# Shaping a nanobody against a BolA family protein

The starting design is a 120-residue nanobody (VHH) with no dependable modelled placement on its target, a BolA family protein from Candidatus Bealeia paramacronuclearis. All structures and binding outcomes here are computed, not measured in a laboratory.

Target sequence: MKKIHSKMPMREKIEKKLKTALDPQSLEVIDESHLHQGHSGSKSSGETHYFVRIGSAVFKNMNRIQQHRKVYEVLERELQSGVHALRIEVIAEA

Starting nanobody: QVQLQESGGGLVQPGGSLRLSCAASGLISRFNFMSWYRQAPGKERELVATTLRLDGFTQYADSVKGRFTISRDNAKNTVSLQMNSLKPEDTAVYYCNLLELVGGKWYDYWGQGTQVTVSS

Computed backbone of the complex, before any changes:
């Protein structure tokens, strides 16, 4: 397997990390960067604003703030390195 | 070290309105969560409203939904709470709270609080 400046899209990085850490039954990761073009501090590449829709047993007995904190903890490195904003919808696990 | 200062509290009659404001000594754009809490005498501090850095997301305590609105203004570096249709039960000290994630840990910053009194 050849690994050359692996340019895994940020969306895929986020998806992989959430799958590994939270074992979700339902996961959707959407790049919303196009909705924020021209805002102060934007970088040239996009990949700065994401929406995550996620359902996971990990969120059982967590309130919404605790759920958001948990996702932010998993993605801290991405939030520090290129992701400027993260919008989260937690889906109830049936 | 970030310092927070709330303002806009006071005495108001039931049905009245107040707008609270929270000024920060550092840029509010660096924080992941911006919230208002309140604490009535003899009670535990409770969450009133939260907003994230992302546009459009807010969360409110059930007791204030439809009456209170949290907002932020990055240009003015403030977080605000518009409180309408105030009730005596809203009487409390209101605190601004900002959260930052650093190295896997959450750090809270709190203001000194501003008193809101709703009485006939």
């Amino acid at each position: 397997m050849k690994k050359i400046h692996s340019k895994m899209p940020m969306r895929e990085k986020i998806e992989k990390k959430l799958k590994t850490a939270l074992d979700p039954q339902s996961l959707e990761v959407i790049d919303e960067s196009h909705l924020h073009q021209g805002h102060s501090g934007s970088k040239s590449s996009g990949e700065t604003h994401y929406f995550v829709r996620i359902g996971s047993a990990v969120f059982k007995n967590m309130n919404r703030i605790q759920q958001h904190r948990k996702v932010y903890e998993v993605l801290e490195r991405e939030l520090q390195s290129g992701v400027h904003a993260l919008r989260i919808e937690v889906i109830a696990e049936a | 070290q970030v310092q927070l200062q709330e303002s806009g509290g006071g005495l108001v009659q039931p049905g009245g309105s107040l707008r609270l404001s929270c000024a920060a000594s550092g840029l509010i754009s660096r924080f992941n969560f911006m919230s208002w809490y309140r604490q009535a005498p003899g009670k535990e501090r409770e969450l009133v409203a939260t907003t994230l850095r992302l546009d459009g997301f807010t969360q409110y305590a059930d007791s204030v939904k439809g009456r209170f609105t949290i907002s932020r203004d990055n240009a003015k570096n403030t977080v605000s709470l518009q409180m309408n249709s105030l009730k005596p039960e809203d009487t409390a000290v209101y605190y601004c709270n900002l959260l930052e994630l650093v190295g896997g840990k959450w750090y809270d910053y709190w203001g000194q609080g501003t008193q809101v009194t709703v009485s006939s």

Residues are numbered sequentially along each chain, not by an antibody scheme, and CDR1, CDR2 and CDR3 are the nanobody's binding loops. Each candidate is made from, and compared with, the current lead: the best design so far.

## Candidate 1

The binder's Arg53 lies in CDR2, with no contacts that can be assigned. Should lysine in place of Arg53 be avoided?

Prediction: Not necessarily; it's about neutral. The placement stays uncertain, and exchanging one long, positive side chain for another may alter little. The starting design remains the current lead.

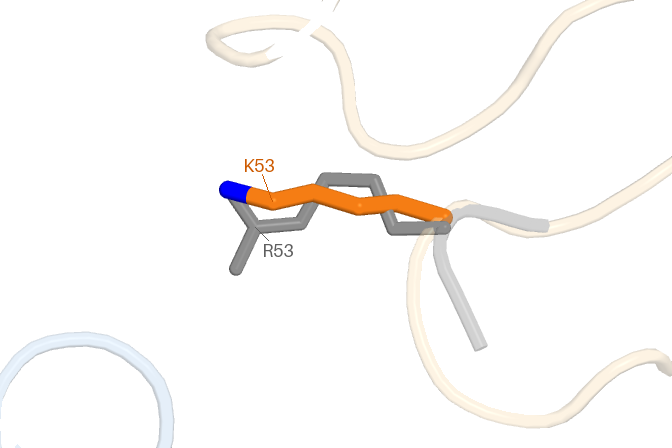
Lysine (orange) in place of Arg53 (gray), with the old binder overlaid on the new pose; target residues, blue in close-ups, are too distant to appear here. In every panel, a dashed line is a polar contact in that particular model; the text counts only contacts that most of the models share.

## Candidate 2

The binder's Phe33, in CDR1, also has no assignable partners. How does tyrosine in place of Phe33 alter the way the binder recognises the target?

Prediction: Recognition worsens. Without a reliable pose, contacts cannot explain the cost of the added hydroxyl. Phenylalanine stays.

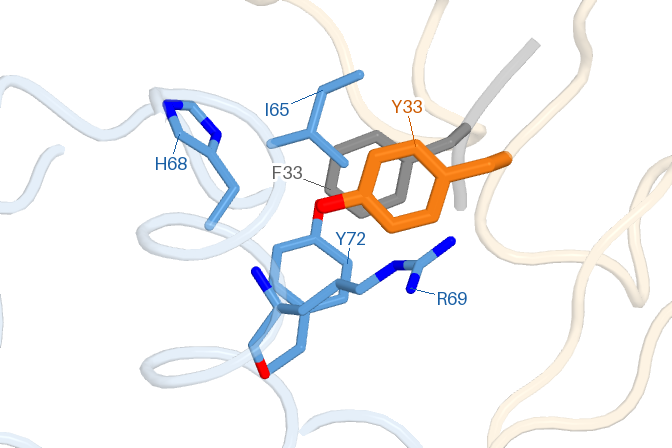
Tyrosine in place of Phe33, with target Ile65, His68, Arg69 and Tyr72.

## Candidate 3

Two CDR2 positions with unknown contacts change together: serine in place of Arg53 and aspartate in place of Gly56. What's the effect on binding?

Prediction: Positive. The binder now settles against the target's helical residues and a strand. Ser53 makes no lasting contact, while Asp56 grazes target Arg87. A less positive CDR2 may suit this arginine-bearing surface, though neither change can be credited alone. This becomes the current lead.

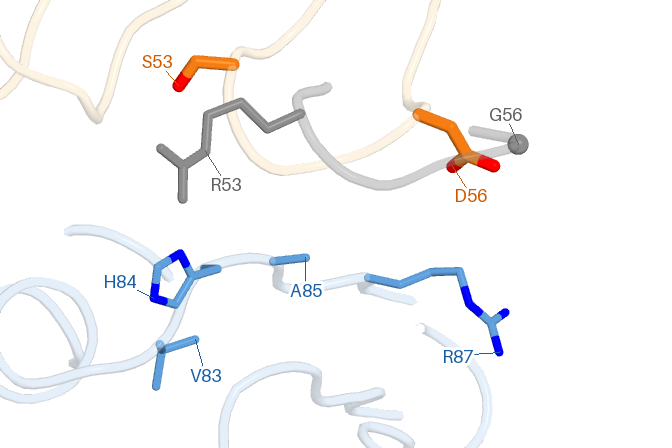
Serine in place of Arg53 and aspartate in place of Gly56, with target Val83, His84, Ala85 and Arg87.

## Candidate 4

In CDR2, Phe57 rests against the target's helical Arg64, Ile65 and His68. Will the target be bound less tightly with valine in place of Phe57?

Prediction: Yes, less tightly. The placement becomes uncertain. Valine is hydrophobic too, but probably too short to cover the same surface as the ring. Phe57 is retained.

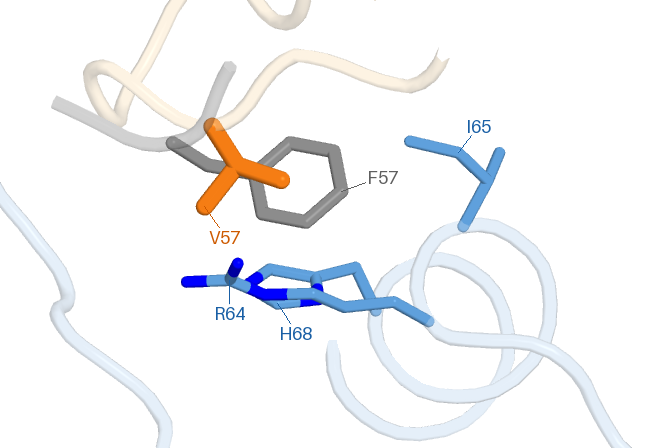
Valine in place of Phe57, with target Arg64, Ile65 and His68.

## Candidate 5

This candidate has asparagine in place of Phe31, threonine in place of Asp55 and asparagine in place of Leu101. Phe31, in CDR1, touches target Tyr72, Leu79 and Gln80. Asp55, in CDR2, meets target Leu86 and Arg87 and hydrogen-bonds to the Ile88 backbone. Leu101, in CDR3, lies against target Tyr72, Glu73 and Glu76. Is the effect on affinity enhancing, neutral or detrimental?

Prediction: Strongly detrimental. No dependable pose remains. Losing hydrophobic cover around target Tyr72 may contribute, but the three effects cannot be separated. The set is dropped.

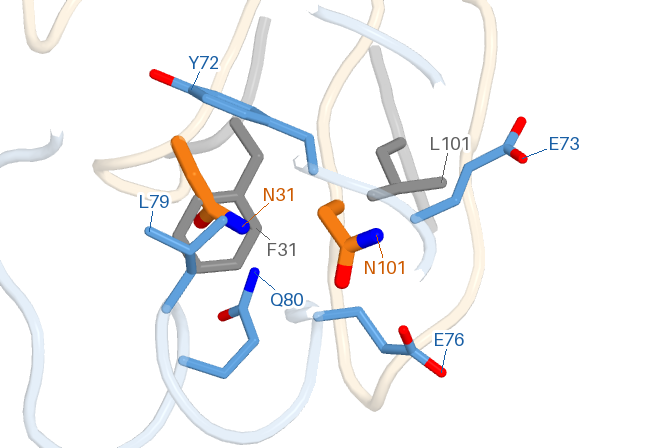
Asparagine in place of both Phe31 and Leu101, with target Tyr72, Glu73, Glu76, Leu79 and Gln80.

## Candidate 6

The backbone of Gly104, in CDR3, hydrogen-bonds to target Glu76. Should leucine in place of Gly104 be avoided?

Prediction: Yes, binding drops. The binder loses its defined position. Glycine allows tight turns and close approaches, which a bulky side chain may obstruct. Gly104 stays.

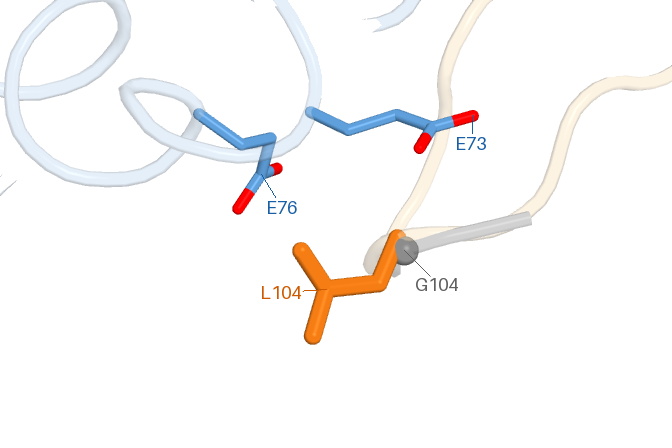
Leucine in place of Gly104, with target Glu73 and Glu76.

## Candidate 7

The binder's Phe31 and Leu101 both touch target Tyr72, while Asp55 meets target Leu86, Arg87 and Ile88. How does proline in place of each of Phe31, Asp55 and Leu101 alter recognition?

Prediction: Recognition worsens sharply. The pose is unresolved. Proline restricts the backbone and lacks an amide hydrogen, so loop distortion may compound the loss of side-chain contacts. The current lead stands.

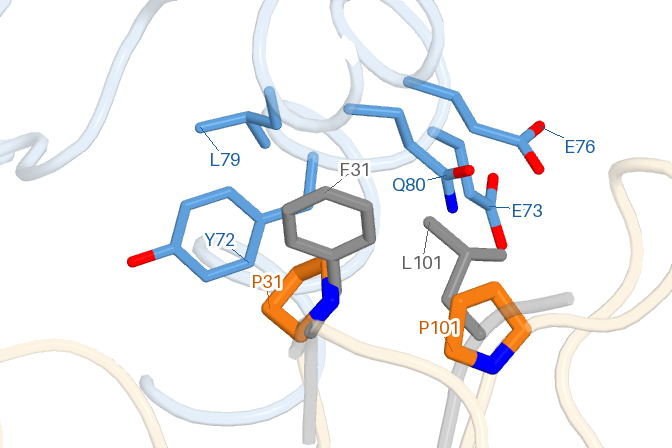
Proline in place of both Phe31 and Leu101, with target Tyr72, Glu73, Glu76, Leu79 and Gln80.

## Candidate 8

Leu54, in CDR2, touches target Tyr72 and shares a backbone-to-backbone hydrogen bond with target Leu86. The binder's Leu101 covers target Tyr72, Glu73 and Glu76. What, briefly, is the effect on binding of phenylalanine in place of Leu54 plus isoleucine in place of Leu101?

Prediction: Very negative. The binder cannot be placed reliably. Both replacements are hydrophobic, which suggests a problem of shape: the larger ring, the branch nearer the backbone, or both. The leucines stay.

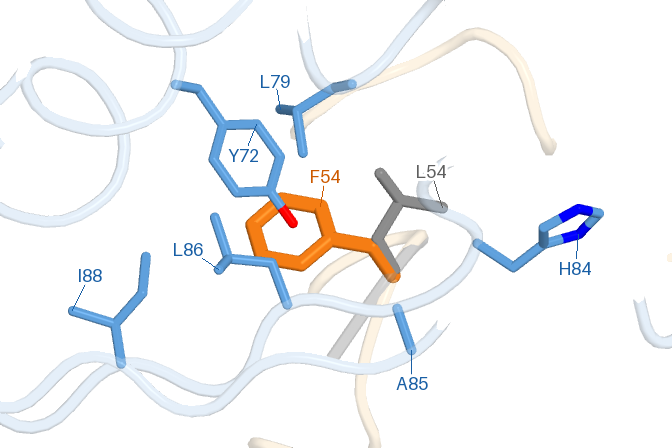
Phenylalanine in place of Leu54, overlaid on the earlier pose, with target Tyr72, Leu79, His84 and Leu86.

## Candidate 9

In the current lead, Phe33 of CDR1 leans on the target's helical Ile65 and Arg69. Will the target be bound less tightly with alanine in place of Phe33?

Prediction: Yes, less tightly. No clear pose emerges, and a methyl group probably cannot fill the ring's space. Tyrosine also fares worse in the starting design, so this position may prefer a wholly nonpolar ring. Phe33 is kept.

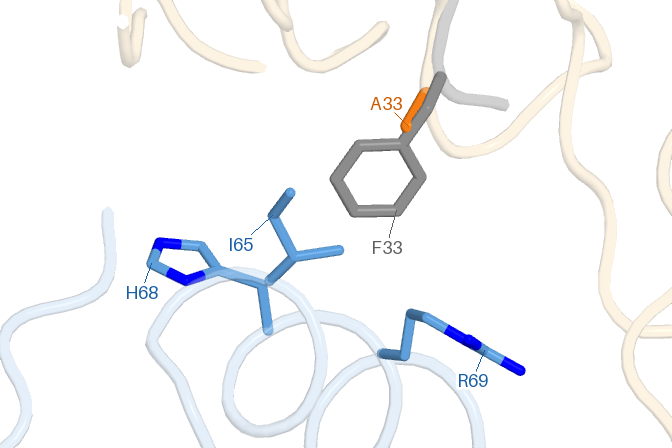
Alanine in place of Phe33, overlaid on the earlier pose, with target Ile65, His68 and Arg69.

## Candidate 10

The changes are serine in place of Arg30, phenylalanine in place of Leu52 and histidine in place of Asp55. Arg30, in CDR1, hydrogen-bonds to the backbone of target Val83. In CDR2, Leu52 touches target His68 and Tyr72, and Asp55 meets target Leu86, Arg87 and Ile88. Is the effect on affinity enhancing, neutral or detrimental?

Prediction: Detrimental. Ser30 has no stable partner, and Phe52 retains only target Tyr72. His55 touches target Leu86 and Arg87, bonding to the Leu86 backbone. Target Tyr72 gains the binder's Phe33 but loses Phe31 and Leu54, and Leu54's backbone bond disappears. These losses plausibly outweigh the gains, and the set is discarded.

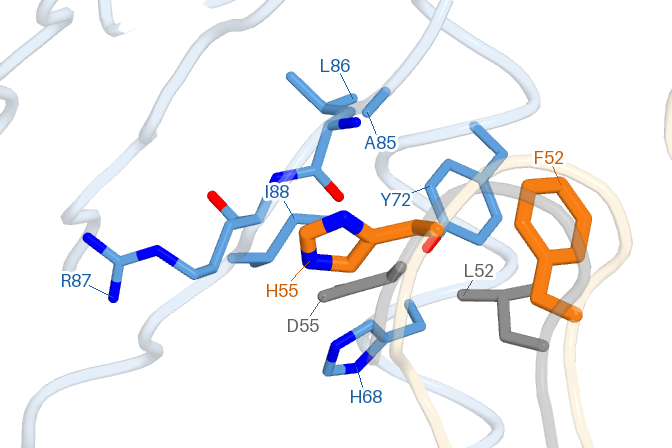
Histidine in place of Asp55 and phenylalanine in place of Leu52, with target His68, Tyr72, Leu86 and Arg87.

## Candidate 11

CDR3 receives lysine in place of both Leu101 and Gly104, and asparagine in place of Trp106. Leu101 touches target Tyr72, Glu73 and Glu76, and Gly104's backbone bonds to Glu76. Trp106 spans target Arg69, Tyr72 and Glu73, hydrogen-bonding to the last. Should this combination be avoided?

Prediction: Yes, binding drops steeply. The placement is no longer trustworthy. Lysines might seem suited to nearby glutamates, but added charge apparently cannot replace the original loop's fit. The current lead is unchanged.

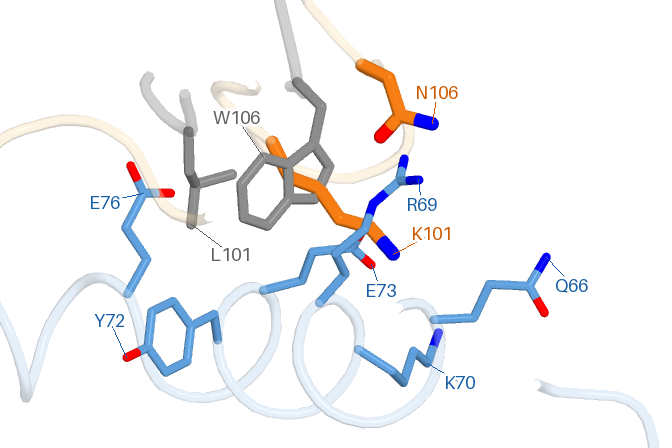
Lysine in place of Leu101 and asparagine in place of Trp106, overlaid on the earlier pose, with target Arg69, Tyr72, Glu73 and Glu76.

## Candidate 12

This candidate has serine in place of Asp55, glutamine in place of Glu100 and arginine in place of Gly103. Asp55 touches target Leu86 and Arg87 and bonds to the Ile88 backbone. In CDR3, Glu100 has no consistent partner, while Gly103's backbone bonds to target Glu76. How is recognition altered?

Prediction: Recognition improves greatly. Ser55 hydrogen-bonds to the backbone of target Leu86, Gln100 stays unengaged, and Arg103 keeps the backbone bond to Glu76. Target Tyr72 gains a hydrogen bond from Ser53's backbone but loses contact with Leu54, and Asp56 settles against target Arg87.

A smaller residue may fit the strand better, and a more positive CDR3 may complement the target's glutamates, but no change is tested alone. All three enter the current lead.

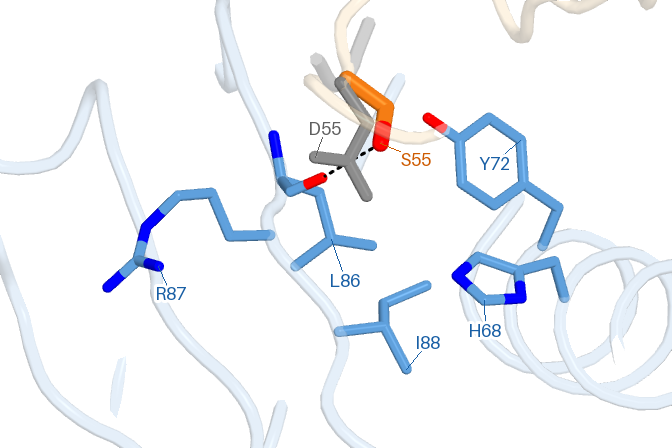
Serine in place of Asp55, with target His68, Tyr72, Leu86, Arg87 and Ile88.

## Candidate 13

The binder's Leu54 still pairs its backbone with that of target Leu86. What's the effect of alanine in place of Leu54 on binding?

Prediction: Negative. Ala54 keeps that bond and touches target Ala85, and Asp56 gains a salt bridge to target Arg87. However, Ser53 loses its bond to target Tyr72. Leucine's bulk may help position CDR2, and it is retained.

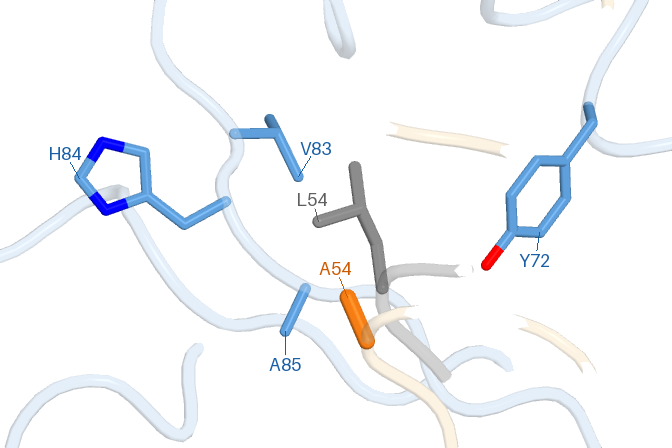
Alanine in place of Leu54, with target Tyr72, Val83, His84 and Ala85.

## Candidate 14

Val102, in CDR3, only brushes target Glu76. Will the target be bound less tightly with leucine in place of Val102?

Prediction: No, about equally tightly. Leu102 makes the same glancing contact, so its extra carbon probably finds little to cover. The current lead keeps valine.

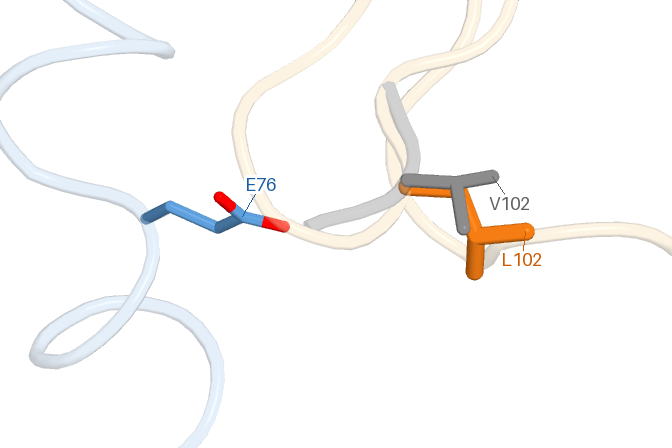
Leucine in place of Val102, with target Glu76.

## Candidate 15

CDR2 takes valine in place of Leu54, serine in place of Asp56 and asparagine in place of Phe57. Leu54's backbone bonds to target Leu86, Asp56 touches target Arg87, and Phe57 covers target Arg64, Ile65 and His68. Is the effect on affinity enhancing, neutral or detrimental?

Prediction: Severely detrimental. The pose becomes unreliable. This fits the setbacks from shrinking Leu54 or Phe57 individually, though each change's share is unknown. None is carried forward.

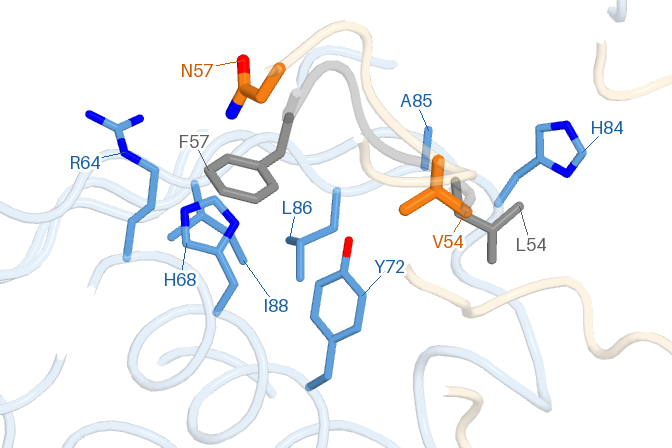
Valine in place of Leu54 and asparagine in place of Phe57, with target Arg64, His68, Tyr72 and Leu86.

## Candidate 16

Phe31, in CDR1, sits against target Tyr72, Leu79 and Gln80. Should asparagine in place of Phe31 be avoided?

Prediction: No, it boosts binding. Asn31 still touches target Tyr72 and hydrogen-bonds to the backbone of target Glu76. Target Gln80 gains a hydrogen bond from Ser29 and contact with Arg30. The compact amide may let CDR1 fit the helix more closely.

Candidate 5 includes this same change, so its setback probably reflects the accompanying changes or the different background. Asn31 joins the current lead.

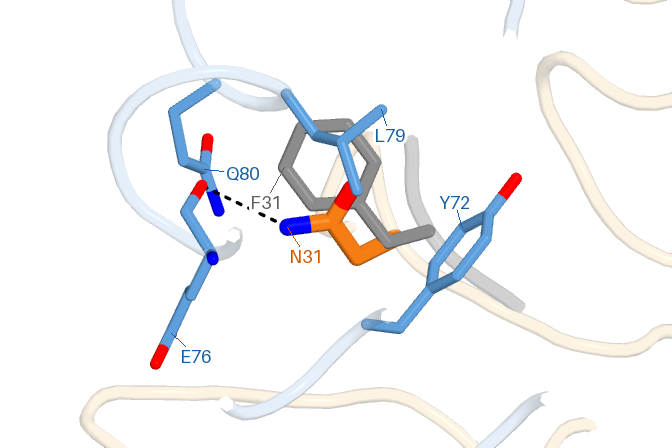
Asparagine in place of Phe31, with target Tyr72, Glu76, Leu79 and Gln80.

## What this target wants from a binder

Candidate 16 is the best design overall, with a confidently modelled interface and far better predicted binding than the start. It carries forward Asn31, Ser53, Ser55, Asp56, Gln100 and Arg103.

Final nanobody: QVQLQESGGGLVQPGGSLRLSCAASGLISRNNFMSWYRQAPGKERELVATTLSLSDFTQYADSVKGRFTISRDNAKNTVSLQMNSLKPEDTAVYYCNLLQLVRGKWYDYWGQGTQVTVSS

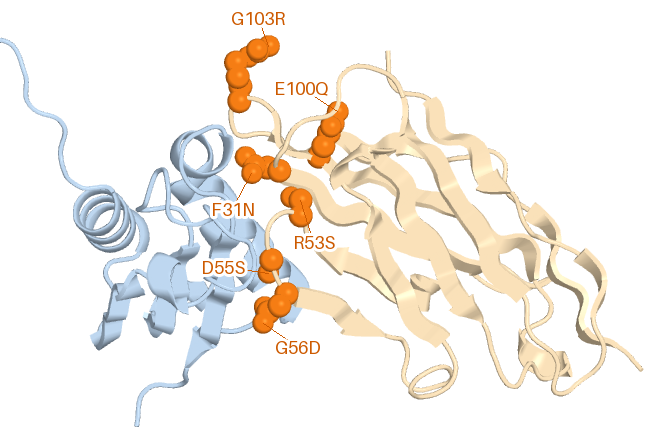
The final complex, with the target pale blue, the binder pale orange and side chains that differ from the start as orange spheres.

On the target's helical surface, the predictions favor well-fitted hydrophobic side chains. The binder's Phe33 and Phe57 supply rings around target Ile65, while Leu52, Leu101 and Trp106 surround target Tyr72. Evidence is firmer for the two phenylalanines, since the other three change only in combinations.

Around that core, the predictions favor small polar residues and backbone hydrogen bonds. The binder's Asn31 bonds to target Glu76, Ser53 to Tyr72 and Ser55 to Leu86, while Asp56 lies against target Arg87. Arg30 reaches the backbones of target Leu79, Gln80 and Val83. Leucine is preferred at binder position 54, where it pairs with the target strand and, in the final model, touches target Leu79 and His84. In CDR3, the backbones of Arg103 and Gly104 hold target Glu76.

The predictions argue against shrinking Phe33, Leu54 or Phe57, adding a hydroxyl to Phe33, or putting bulk at Gly104. They also disfavor prolines across the loops and every tested combination that replaces Leu101.